# Mutating an antibody Fv against a clostridial sporulation protein

The target was a sporulation protein from Clostridia.

Target sequence: MSVSERFMTAMELPGDLSCKAPIITITGPSQVQIENYKSILSYTSEKLIVVTCQGRVILQGKNLEIFHYTTWEMEIKGQILSVMLERV

Starting Fv, numbered sequentially along each chain: VH: QVQLVQSGAEVKKPGSSVKVSCKASGGTSRNDADSWVRQAPGQGLEYLGYIIPNFGAANYNEKFKGRVTITADKSTSTAYMELSSLRSEDTAVYYCARNMFPRDPGEKPEQVWGQGTMVTVSS VL: DVVMTQSPLSLPVTLGQPASISCRSSQSLVRRSGNNHLNWFQQRPGQSPRRLIYKASDRDSGVPDRFSGSGSGTDFTLKISRVEAEDVGVYYCMQDFQRTKTFGQGTKLEIK

In silico complex, binder last:
Amino acid sequence: MSVSERFMTAMELPGDLSCKAPIITITGPSQVQIENYKSILSYTSEKLIVVTCQGRVILQGKNLEIFHYTTWEMEIKGQILSVMLERV
Amino acid sequence: QVQLVQSGAEVKKPGSSVKVSCKASGGTSRNDADSWVRQAPGQGLEYLGYIIPNFGAANYNEKFKGRVTITADKSTSTAYMELSSLRSEDTAVYYCARNMFPRDPGEKPEQVWGQGTMVTVSS
Amino acid sequence: DVVMTQSPLSLPVTLGQPASISCRSSQSLVRRSGNNHLNWFQQRPGQSPRRLIYKASDRDSGVPDRFSGSGSGTDFTLKISRVEAEDVGVYYCMQDFQRTKTFGQGTKLEIK
């Protein structure tokens, strides 16, 4: 069964040799950088869910904005309340 | 194979607006982001902005913020770039480019470009 | 904005010989991951640009082995090991380290 972008989970991402570990950098309460992500599952001003080859990264906060975005990196600004790693 | 087809050439007067479309075939579910770049005659490349179409989240080069609007229609797999208050220095070829996120492990990233749309601004 | 400076701006090369294009950024393009946010593009005459290299050294899909990228921080190089007729065109470096992406001026590669 194909995986919808809205409901992709870490359990459906294979852990093959092409998997690069995500790197998550939290700078104070206002900035998160994520490198080596696969896709964005959900994005609102209160919640961002990002799929990686090792699981989901779930940000919760206020006024969340994807400030910088490339194929390999995103930078999120706002009031960061929590960062959760949902592992395979 | 994903192909991007842009709308045709346009001739505009100063002060008017132009809206360039960029339609994809063959890959709508893999679309990560649509970027817009322009090239004035005989000049280099200049970045305008991007959109993440699944979320309608756009970001713009500060030089053009206030004059450029980038939108996307997911149902038709089409991105749009609108530039308002046109000036003669906006004469350029406008390109769209699409980043395709990999669905499968081991897939290399893909970036596809449209053919370009010539916009000529003259009185 | 990050200023990208290419050299040379014009590069005549004999078929089958190597070519080298330099790109310098006004600030470092390396992240804590070690990734360099530097890209190389090729634009053949009358065609749209094509990405060759991302993250300074990784070849994009379908790019031949004769193209290689190197460098880190502020100094980057694109090399073509053996220039072919189809390689004629203008080459651009581009940084995607900062929010606003910027390109170098371009290097026109010609067969002499």
């Amino acid at each position: 069964m194909s995986v919808s972008e809205r409901f992709m989970t870490a359990m459906e991402l294979p852990g093959d040799l092409s998997c690069k570990a995500p790197i998550i950098t939290i700078t104070g309460p206002s900035q998160v950088q994520i490198e080596n992500y696969k896709s964005i599952l959900s994005y609102t001003s209160e919640k961002l869910i990002v799929v990686t080859c090792q699981g989901r990264v779930i940000l919760q906060g206020k006024n969340l904005e994807i400030f910088h975005y490339t194929t390999w990196e995103m930078e999120i600004k706002g009031q960061i309340l929590s960062v959760m790693l949902e592992r395979v | 194979q994903v192909q991007l087809v842009q709308s045709g050439a346009e001739v505009k007067k100063p002060g008017s607006s132009v809206k360039v479309s960029c339609k994809a075939s063959g890959g709508t579910s893999r679309n990560d982001a649509d970027s817009w770049v322009r090239q004035a005659p005989g000049q280099g490349l200049e970045y305008l902005g991007y959109i993440i179409p699944n979320f309608g989240a756009a970001n713009y080069n500060e030089k053009f913020k206030g004059r450029v609007t980038i939108t996307a229609d997911k149902s038709t797999s089409t991105a749009y770039m609108e530039l308002s208050s046109l000036r003669s220095e906006d004469t350029a070829v406008y390109y769209c480019a699409r980043n395709m996120f990999p669905r499968d492990p081991g897939e290399k990233p893909e970036q596809v470009w449209g053919q370009g749309t010539m916009v000529t601004v003259s009185s | 904005d990050v200023v990208m400076t290419q050299s040379p701006l014009s590069l005549p090369v004999t078929l089958g010989q190597p070519a080298s294009i330099s790109c310098r950024s006004s600030q470092s393009l390396v992240r804590r991951s070690g990734n360099n946010h530097l890209n190389w593009f090729q634009q053949r005459p009358g065609q749209s640009p094509r990405r060759l290299i991302y993250k300074a050294s990784d070849r994009d899909s379908g790019v031949p082995d004769r193209f290689s990228g190197s460098g880190s921080g502020t100094d980057f190089t694109l090399k073509i090991s053996r220039v072919e007729a189809e390689d004629v065109g203008v080459y651009y470096c581009m940084q995607d380290f900062q929010r606003t992406k910027t390109f170098g001026q371009g290097t026109k590669l010609e067969i002499k």

All structures and outcomes here were computed, by predicting each complex and scoring its interface, and none was measured.

## The loops around target K38, H68 and E73

The first mutant, heavy-chain R103E in CDR-H3, scored level with the starting design. The arginine had no steady partner, and the glutamate only grazed target K38, forming no salt bridge despite the opposite charges. Heavy-chain P105 picked up packing on target N36 and K38 while the light chain shed some contacts. The starting sequence remained the working design.

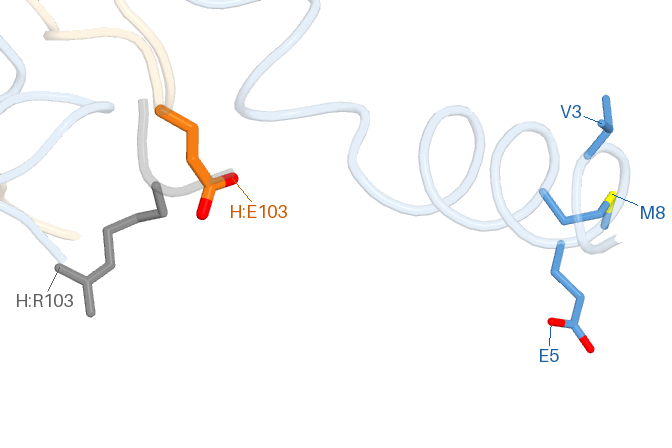
Heavy-chain R103E, with the old side chain in gray, the new one in orange, and target V3, E5 and M8 in blue. The close-ups each come from a single predicted structure, whose polar contacts are dashed; the discussion ignores those that don't recur across predictions.

Heavy-chain F55V + light-chain R31K, in CDR-H2 and CDR-L1, left predicted affinity about the same. The smaller valine still packed against target I40 and Y43 but lost S42. The lysine gave up the arginine's packing and formed its salt bridge with target E75 instead of E73. The pose shifted, and new hydrogen bonds from light-chain S33 and N35 to target E73 may have compensated.

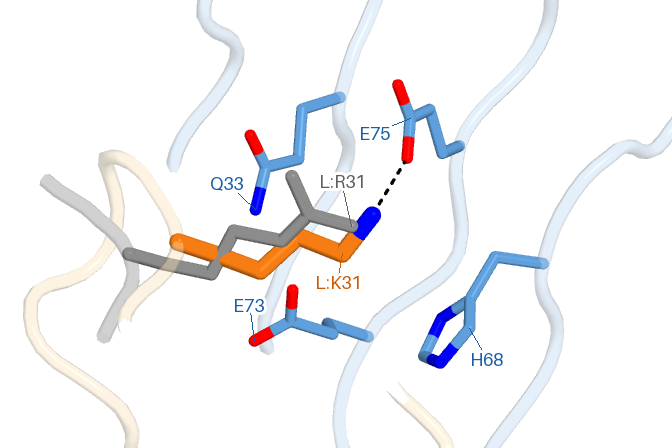
Light-chain R31K near target Q33, H68, E73 and E75, with the old binder laid onto the new pose.

Light-chain F97Q, in CDR-L3, made no real difference to the score. The phenylalanine had hydrogen-bonded to target H68 through its backbone, whereas the glutamine only brushed that residue. Neither the ring nor that bond seemed to contribute much.

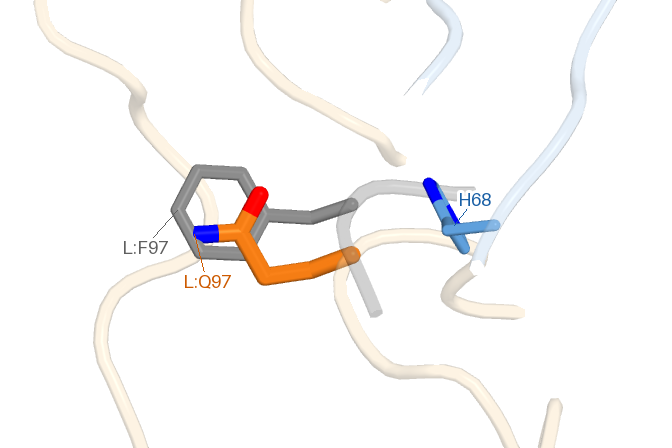
Light-chain F97Q beside target H68.

With heavy-chain N59W in CDR-H2, the score again held steady. The asparagine had lain at the edge of target F67, and the much larger tryptophan found no lasting contact. Elsewhere, heavy-chain D32 gained a backbone hydrogen bond to target Y69 and heavy-chain R103 met target S39, to no evident benefit.

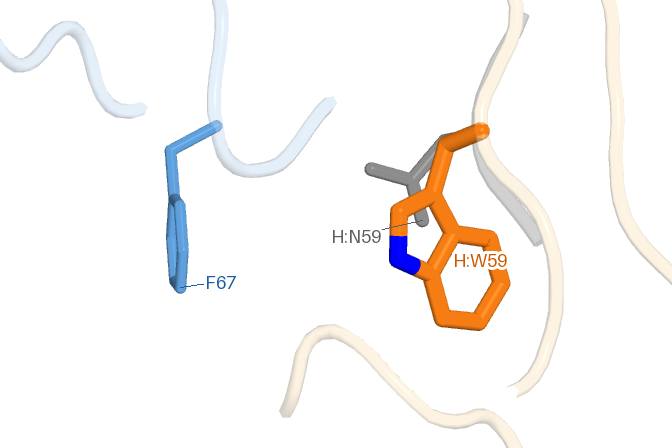
Heavy-chain N59W with target F67.

## CDR-H3 and CDR-H1 along target N36 to I40

Heavy-chain F101M, in CDR-H3, scored above the working design. The phenylalanine had scarcely reached target K38, while the methionine settled against target Y37 and T71. A flexible, unbranched side chain probably fitted a surface that the rigid ring could not follow. The mutation was carried forward.

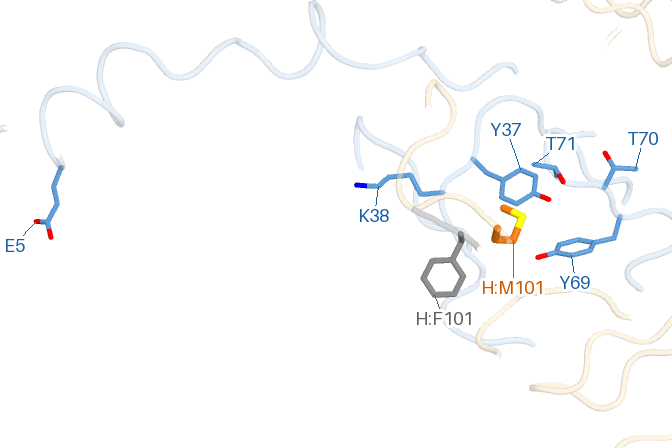
Heavy-chain F101M among target Y37, K38, Y69, T70 and T71.

Predicted affinity was essentially unchanged by heavy-chain N31Q in CDR-H1. Both amides packed against target S39 and I40, and both residues bonded to target Y69 through their own backbone. The longer glutamine moved its side-chain hydrogen bond from the backbone of target I40 to that of K38, apparently an even trade.

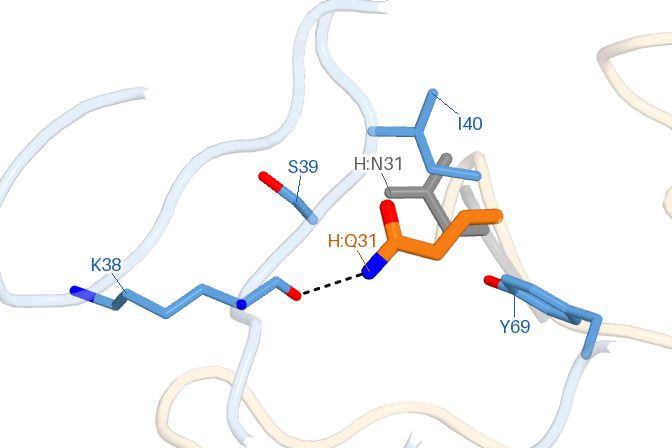
Heavy-chain N31Q with target K38, S39, I40 and Y69.

Heavy-chain P105L + light-chain Q98H, in CDR-H3 and CDR-L3, tied with the working design. The leucine lay against target C19, where the proline had met target N36, and the histidine stayed as marginal to target H68 as the glutamine had been. Next door, light-chain R99 lost its salt bridge to target E65 but gained packing on target H68.

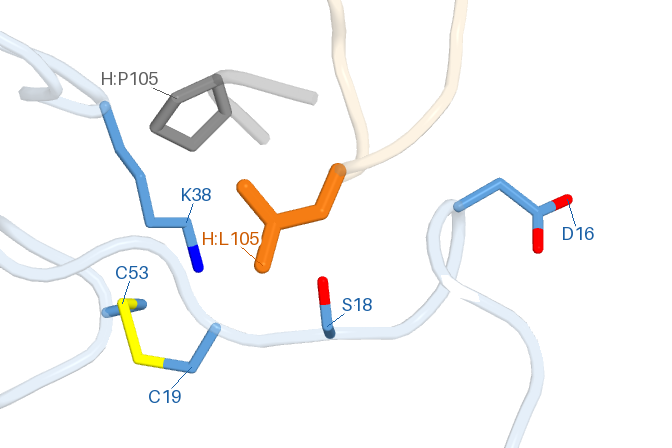
Heavy-chain P105L near target D16, S18, C19, K38 and C53, with the old binder laid onto the new pose.

## The target strand from I66 to T70 and its surroundings

Light-chain R99I, in CDR-L3, was inferior by the score. The arginine had formed a salt bridge with target E65, hydrogen-bonded to the backbone of target F67 and packed against that residue. Isoleucine kept only the packing. The likely cost was giving up both polar contacts while reaching no new surface in return.

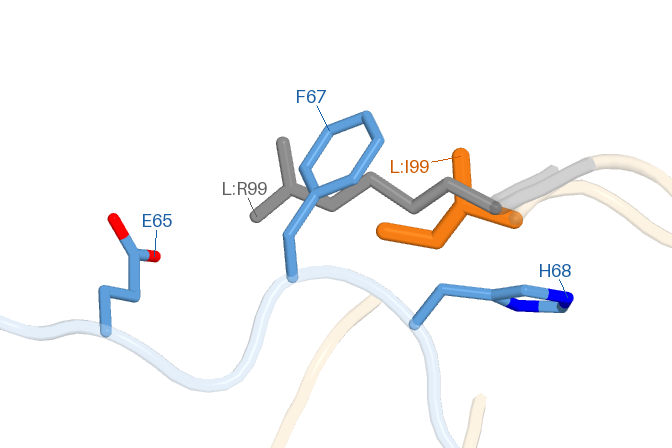
Light-chain R99I with target E65, F67 and H68.

Predicted affinity was lower for heavy-chain A33I + G106Y, in CDR-H1 and CDR-H3. The isoleucine added target T70 to the alanine's contact with Y69, but heavy-chain N31 lost its backbone hydrogen bond to target Y69, perhaps through crowding. The new tyrosine merely skimmed target L17, as the glycine had skimmed target K20. Neither mutation was tried alone, so either could have been responsible.

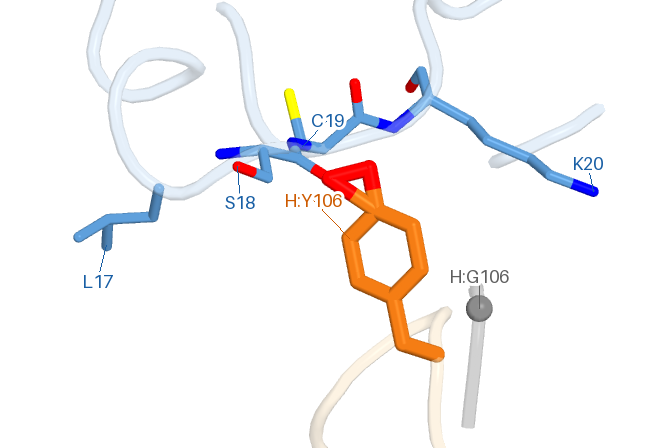
Heavy-chain G106Y near target L17, S18, C19 and K20.

Heavy-chain N59I + light-chain K55Y, in CDR-H2 and CDR-L2, scored below the working design. The isoleucine, like the asparagine, hardly touched target I66 and F67. The tyrosine kept the lysine's packing on target W72 and removed a positive charge from beside target K20, which should have been favorable. Light-chain H37 exchanged packing on target W72 for a hydrogen bond to target E73. These contacts did not explain the drop.

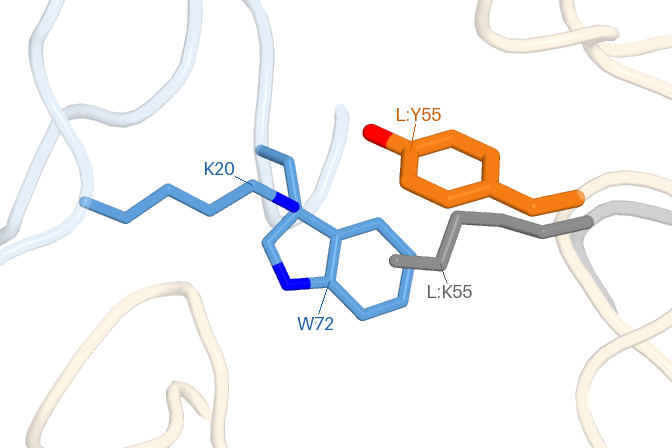
Light-chain K55Y with target K20 and W72.

Heavy-chain D104Q, in CDR-H3, was neutral by the score. The aspartate's salt bridge to target K38 disappeared, and the glutamine found no steady partner. Ion pairs in loops often gain little once the cost of shedding water is paid, which may have been the case here.

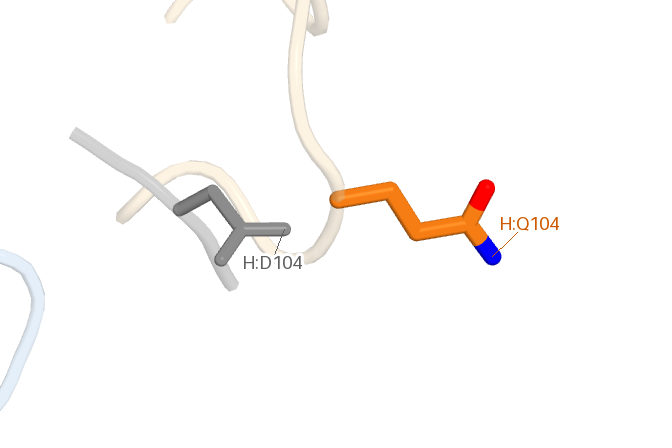
Heavy-chain D104Q, with the old binder laid onto the new pose and no target residue near enough to draw.

The mutant heavy-chain I52Y + R103N, in CDR-H2 and CDR-H3, scored far below the working design. The isoleucine had rested on target Y69 alone, while the tyrosine also reached target I40 and I66. The asparagine lost only a glancing contact with target K38. Further off, heavy-chain P109 left target W72, and the light chain made new polar contacts with target E73 and E75.

Since heavy-chain position 103 had already tolerated glutamate, the tyrosine was the likelier culprit, though it was not isolated. Its extra contacts may have reflected a large, polar-tipped ring forced into a space suited to isoleucine.

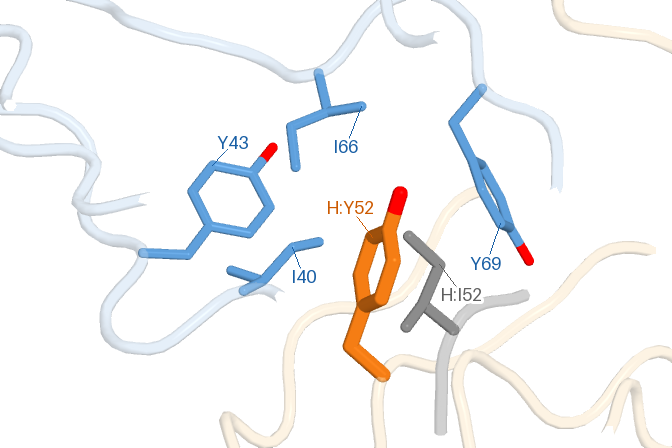
Heavy-chain I52Y among target I40, Y43, I66 and Y69.

## The light-chain loops facing target E35, H68 and E73

Light-chain R32T, in CDR-L1, scored on a par with the working design. The arginine had been only loosely associated with target T25 and E35, and the threonine made no consistent contact. There was apparently little to lose.

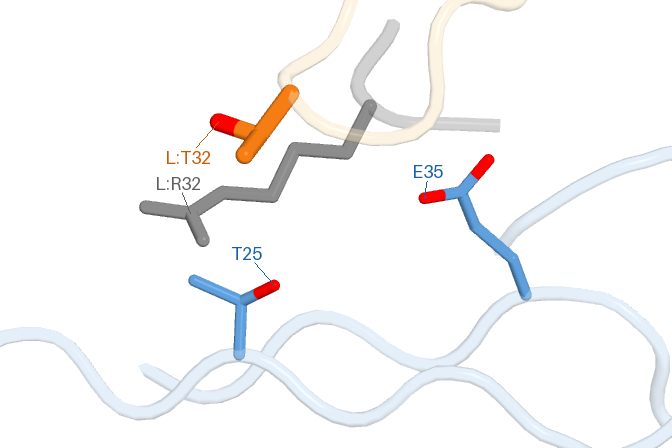
Light-chain R32T near target T25 and E35.

Light-chain R31K + F97G, in CDR-L1 and CDR-L3, also left the score about where it was. This time the lysine kept the salt bridge to target E73, though not the arginine's packing. The glycine lost the backbone hydrogen bond to target H68, and light-chain R99 lost its bond to the backbone of target F67. New contacts from light-chain R32 to target T25 and from light-chain S33 to target E35 may have balanced these losses.

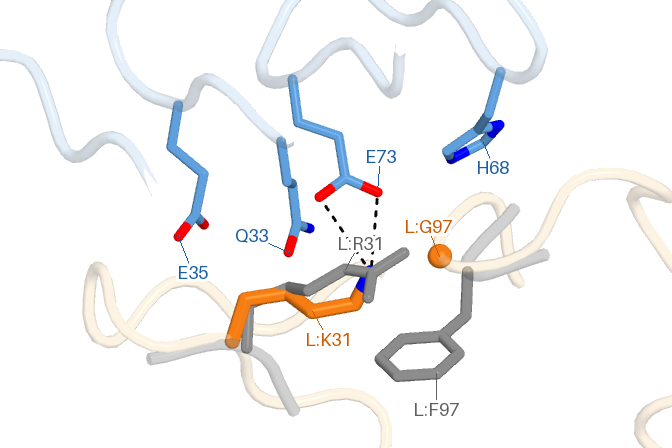
Light-chain R31K + F97G with target Q33, E35, H68 and E73.

For light-chain F97M, predicted affinity was much the same. Methionine preserved the backbone hydrogen bond to target H68, while heavy-chain P109 and light-chain H37 slipped off target W72. With glutamine, glycine and methionine all tolerated, this CDR-L3 position seemed indifferent to its side chain.

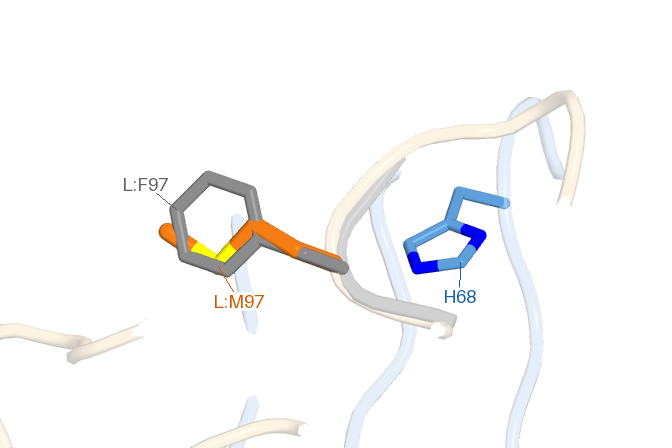
Light-chain F97M beside target H68.

## Either side of target Y69

Heavy-chain N31S, in CDR-H1, was superior by the score and joined heavy-chain F101M in the working design. Serine kept the hydrogen bond to the backbone of target I40, its own backbone bond to target Y69 and the packing on target S39. It no longer packed against target I40, and light-chain H37 lost target W72. No new contact accounted for the gain, although a short hydroxyl side chain might make the same bond with less strain than an amide.

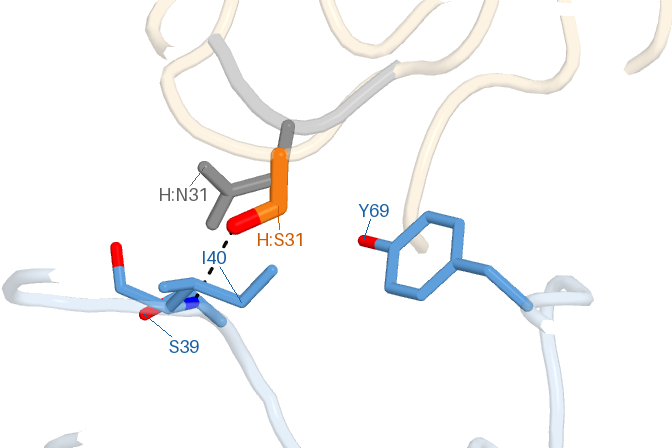
Heavy-chain N31S with target S39, I40 and Y69.

Heavy-chain Y50W + light-chain R99Y, in CDR-H2 and CDR-L3, gave higher predicted affinity, and both mutations were kept. Heavy-chain Y50 had met only target Y69, whereas the broader tryptophan covered target I66, H68 and Y69. The light-chain tyrosine gave up the arginine's salt bridge and hydrogen bond but, unlike the earlier isoleucine, packed against target H68 as well as F67.

Wider aromatic coverage of this strand plausibly outweighed those losses, along with the lost packing of heavy-chain R30 on target L41 and heavy-chain P109 on target T71 and W72. The credit belonged to the pair.

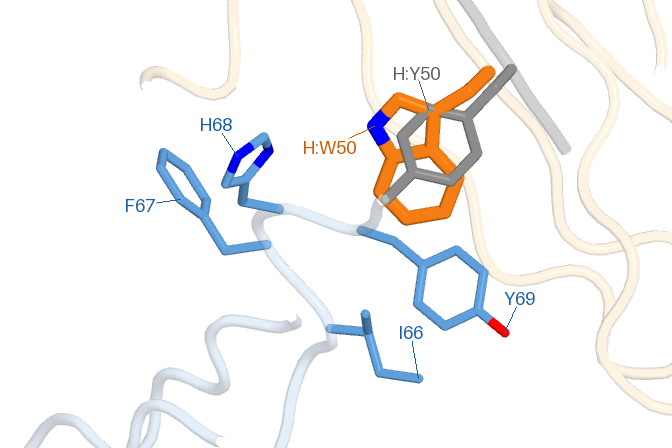
Heavy-chain Y50W with target I66, F67, H68 and Y69.

The double reversion heavy-chain S31N + light-chain Y99R scored below the working design. The asparagine regained its packing on target I40. The arginine, now in a design carrying heavy-chain W50, only packed against target F67, losing target H68 without recovering its former polar contacts. Target E65 bonded to heavy-chain N59 instead. The result supported keeping the serine and tyrosine, but did not separate their contributions.

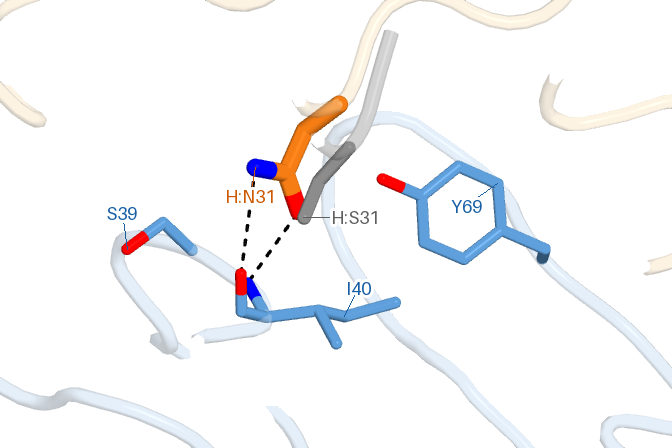
Heavy-chain S31N with target S39, I40 and Y69.

## The interface as a whole

The best design carried heavy-chain N31S + Y50W + F101M and light-chain R99Y. It scored far above the starting design, and its interface was predicted with confidence.

Final sequence: VH: QVQLVQSGAEVKKPGSSVKVSCKASGGTSRSDADSWVRQAPGQGLEYLGWIIPNFGAANYNEKFKGRVTITADKSTSTAYMELSSLRSEDTAVYYCARNMMPRDPGEKPEQVWGQGTMVTVSS VL: DVVMTQSPLSLPVTLGQPASISCRSSQSLVRRSGNNHLNWFQQRPGQSPRRLIYKASDRDSGVPDRFSGSGSGTDFTLKISRVEAEDVGVYYCMQDFQYTKTFGQGTKLEIK

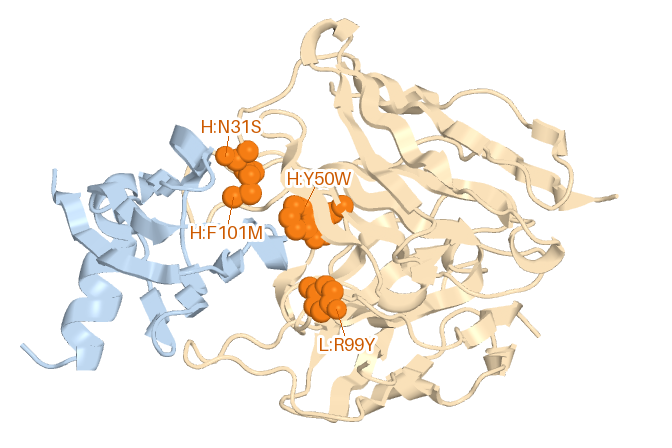
The whole final complex, with the target in pale blue, the binder in pale orange and the side chains that differ from the start as orange spheres.

The predictions favored a binder that covered the target strand from I66 to T70 with aromatic side chains, here heavy-chain W50 together with light-chain Y99, while keeping the compact heavy-chain A33 and I52 against target Y69. Along the target stretch from Y37 to I40, they favored a small hydrogen-bonding residue at heavy-chain 31 and a flexible hydrophobic one at heavy-chain 101, which also reached target T71.

The periphery was more permissive. Heavy-chain 55 accepted phenylalanine or valine against target I40 and Y43, and light-chain 31 accepted arginine or lysine opposite the target's glutamates. The mutations tried at heavy-chain 104 and 105 and light-chain 32, 97 and 98 changed little.

The predictions disfavored isoleucine at light-chain 99, which dropped polar contacts without adding packing, and the pair heavy-chain N59I + light-chain K55Y, for no clear reason. They also argued against extra bulk at heavy-chain 33 and especially 52, although that evidence came only from double mutants. At both positions a larger side chain touched more of the target, yet predicted affinity was lower.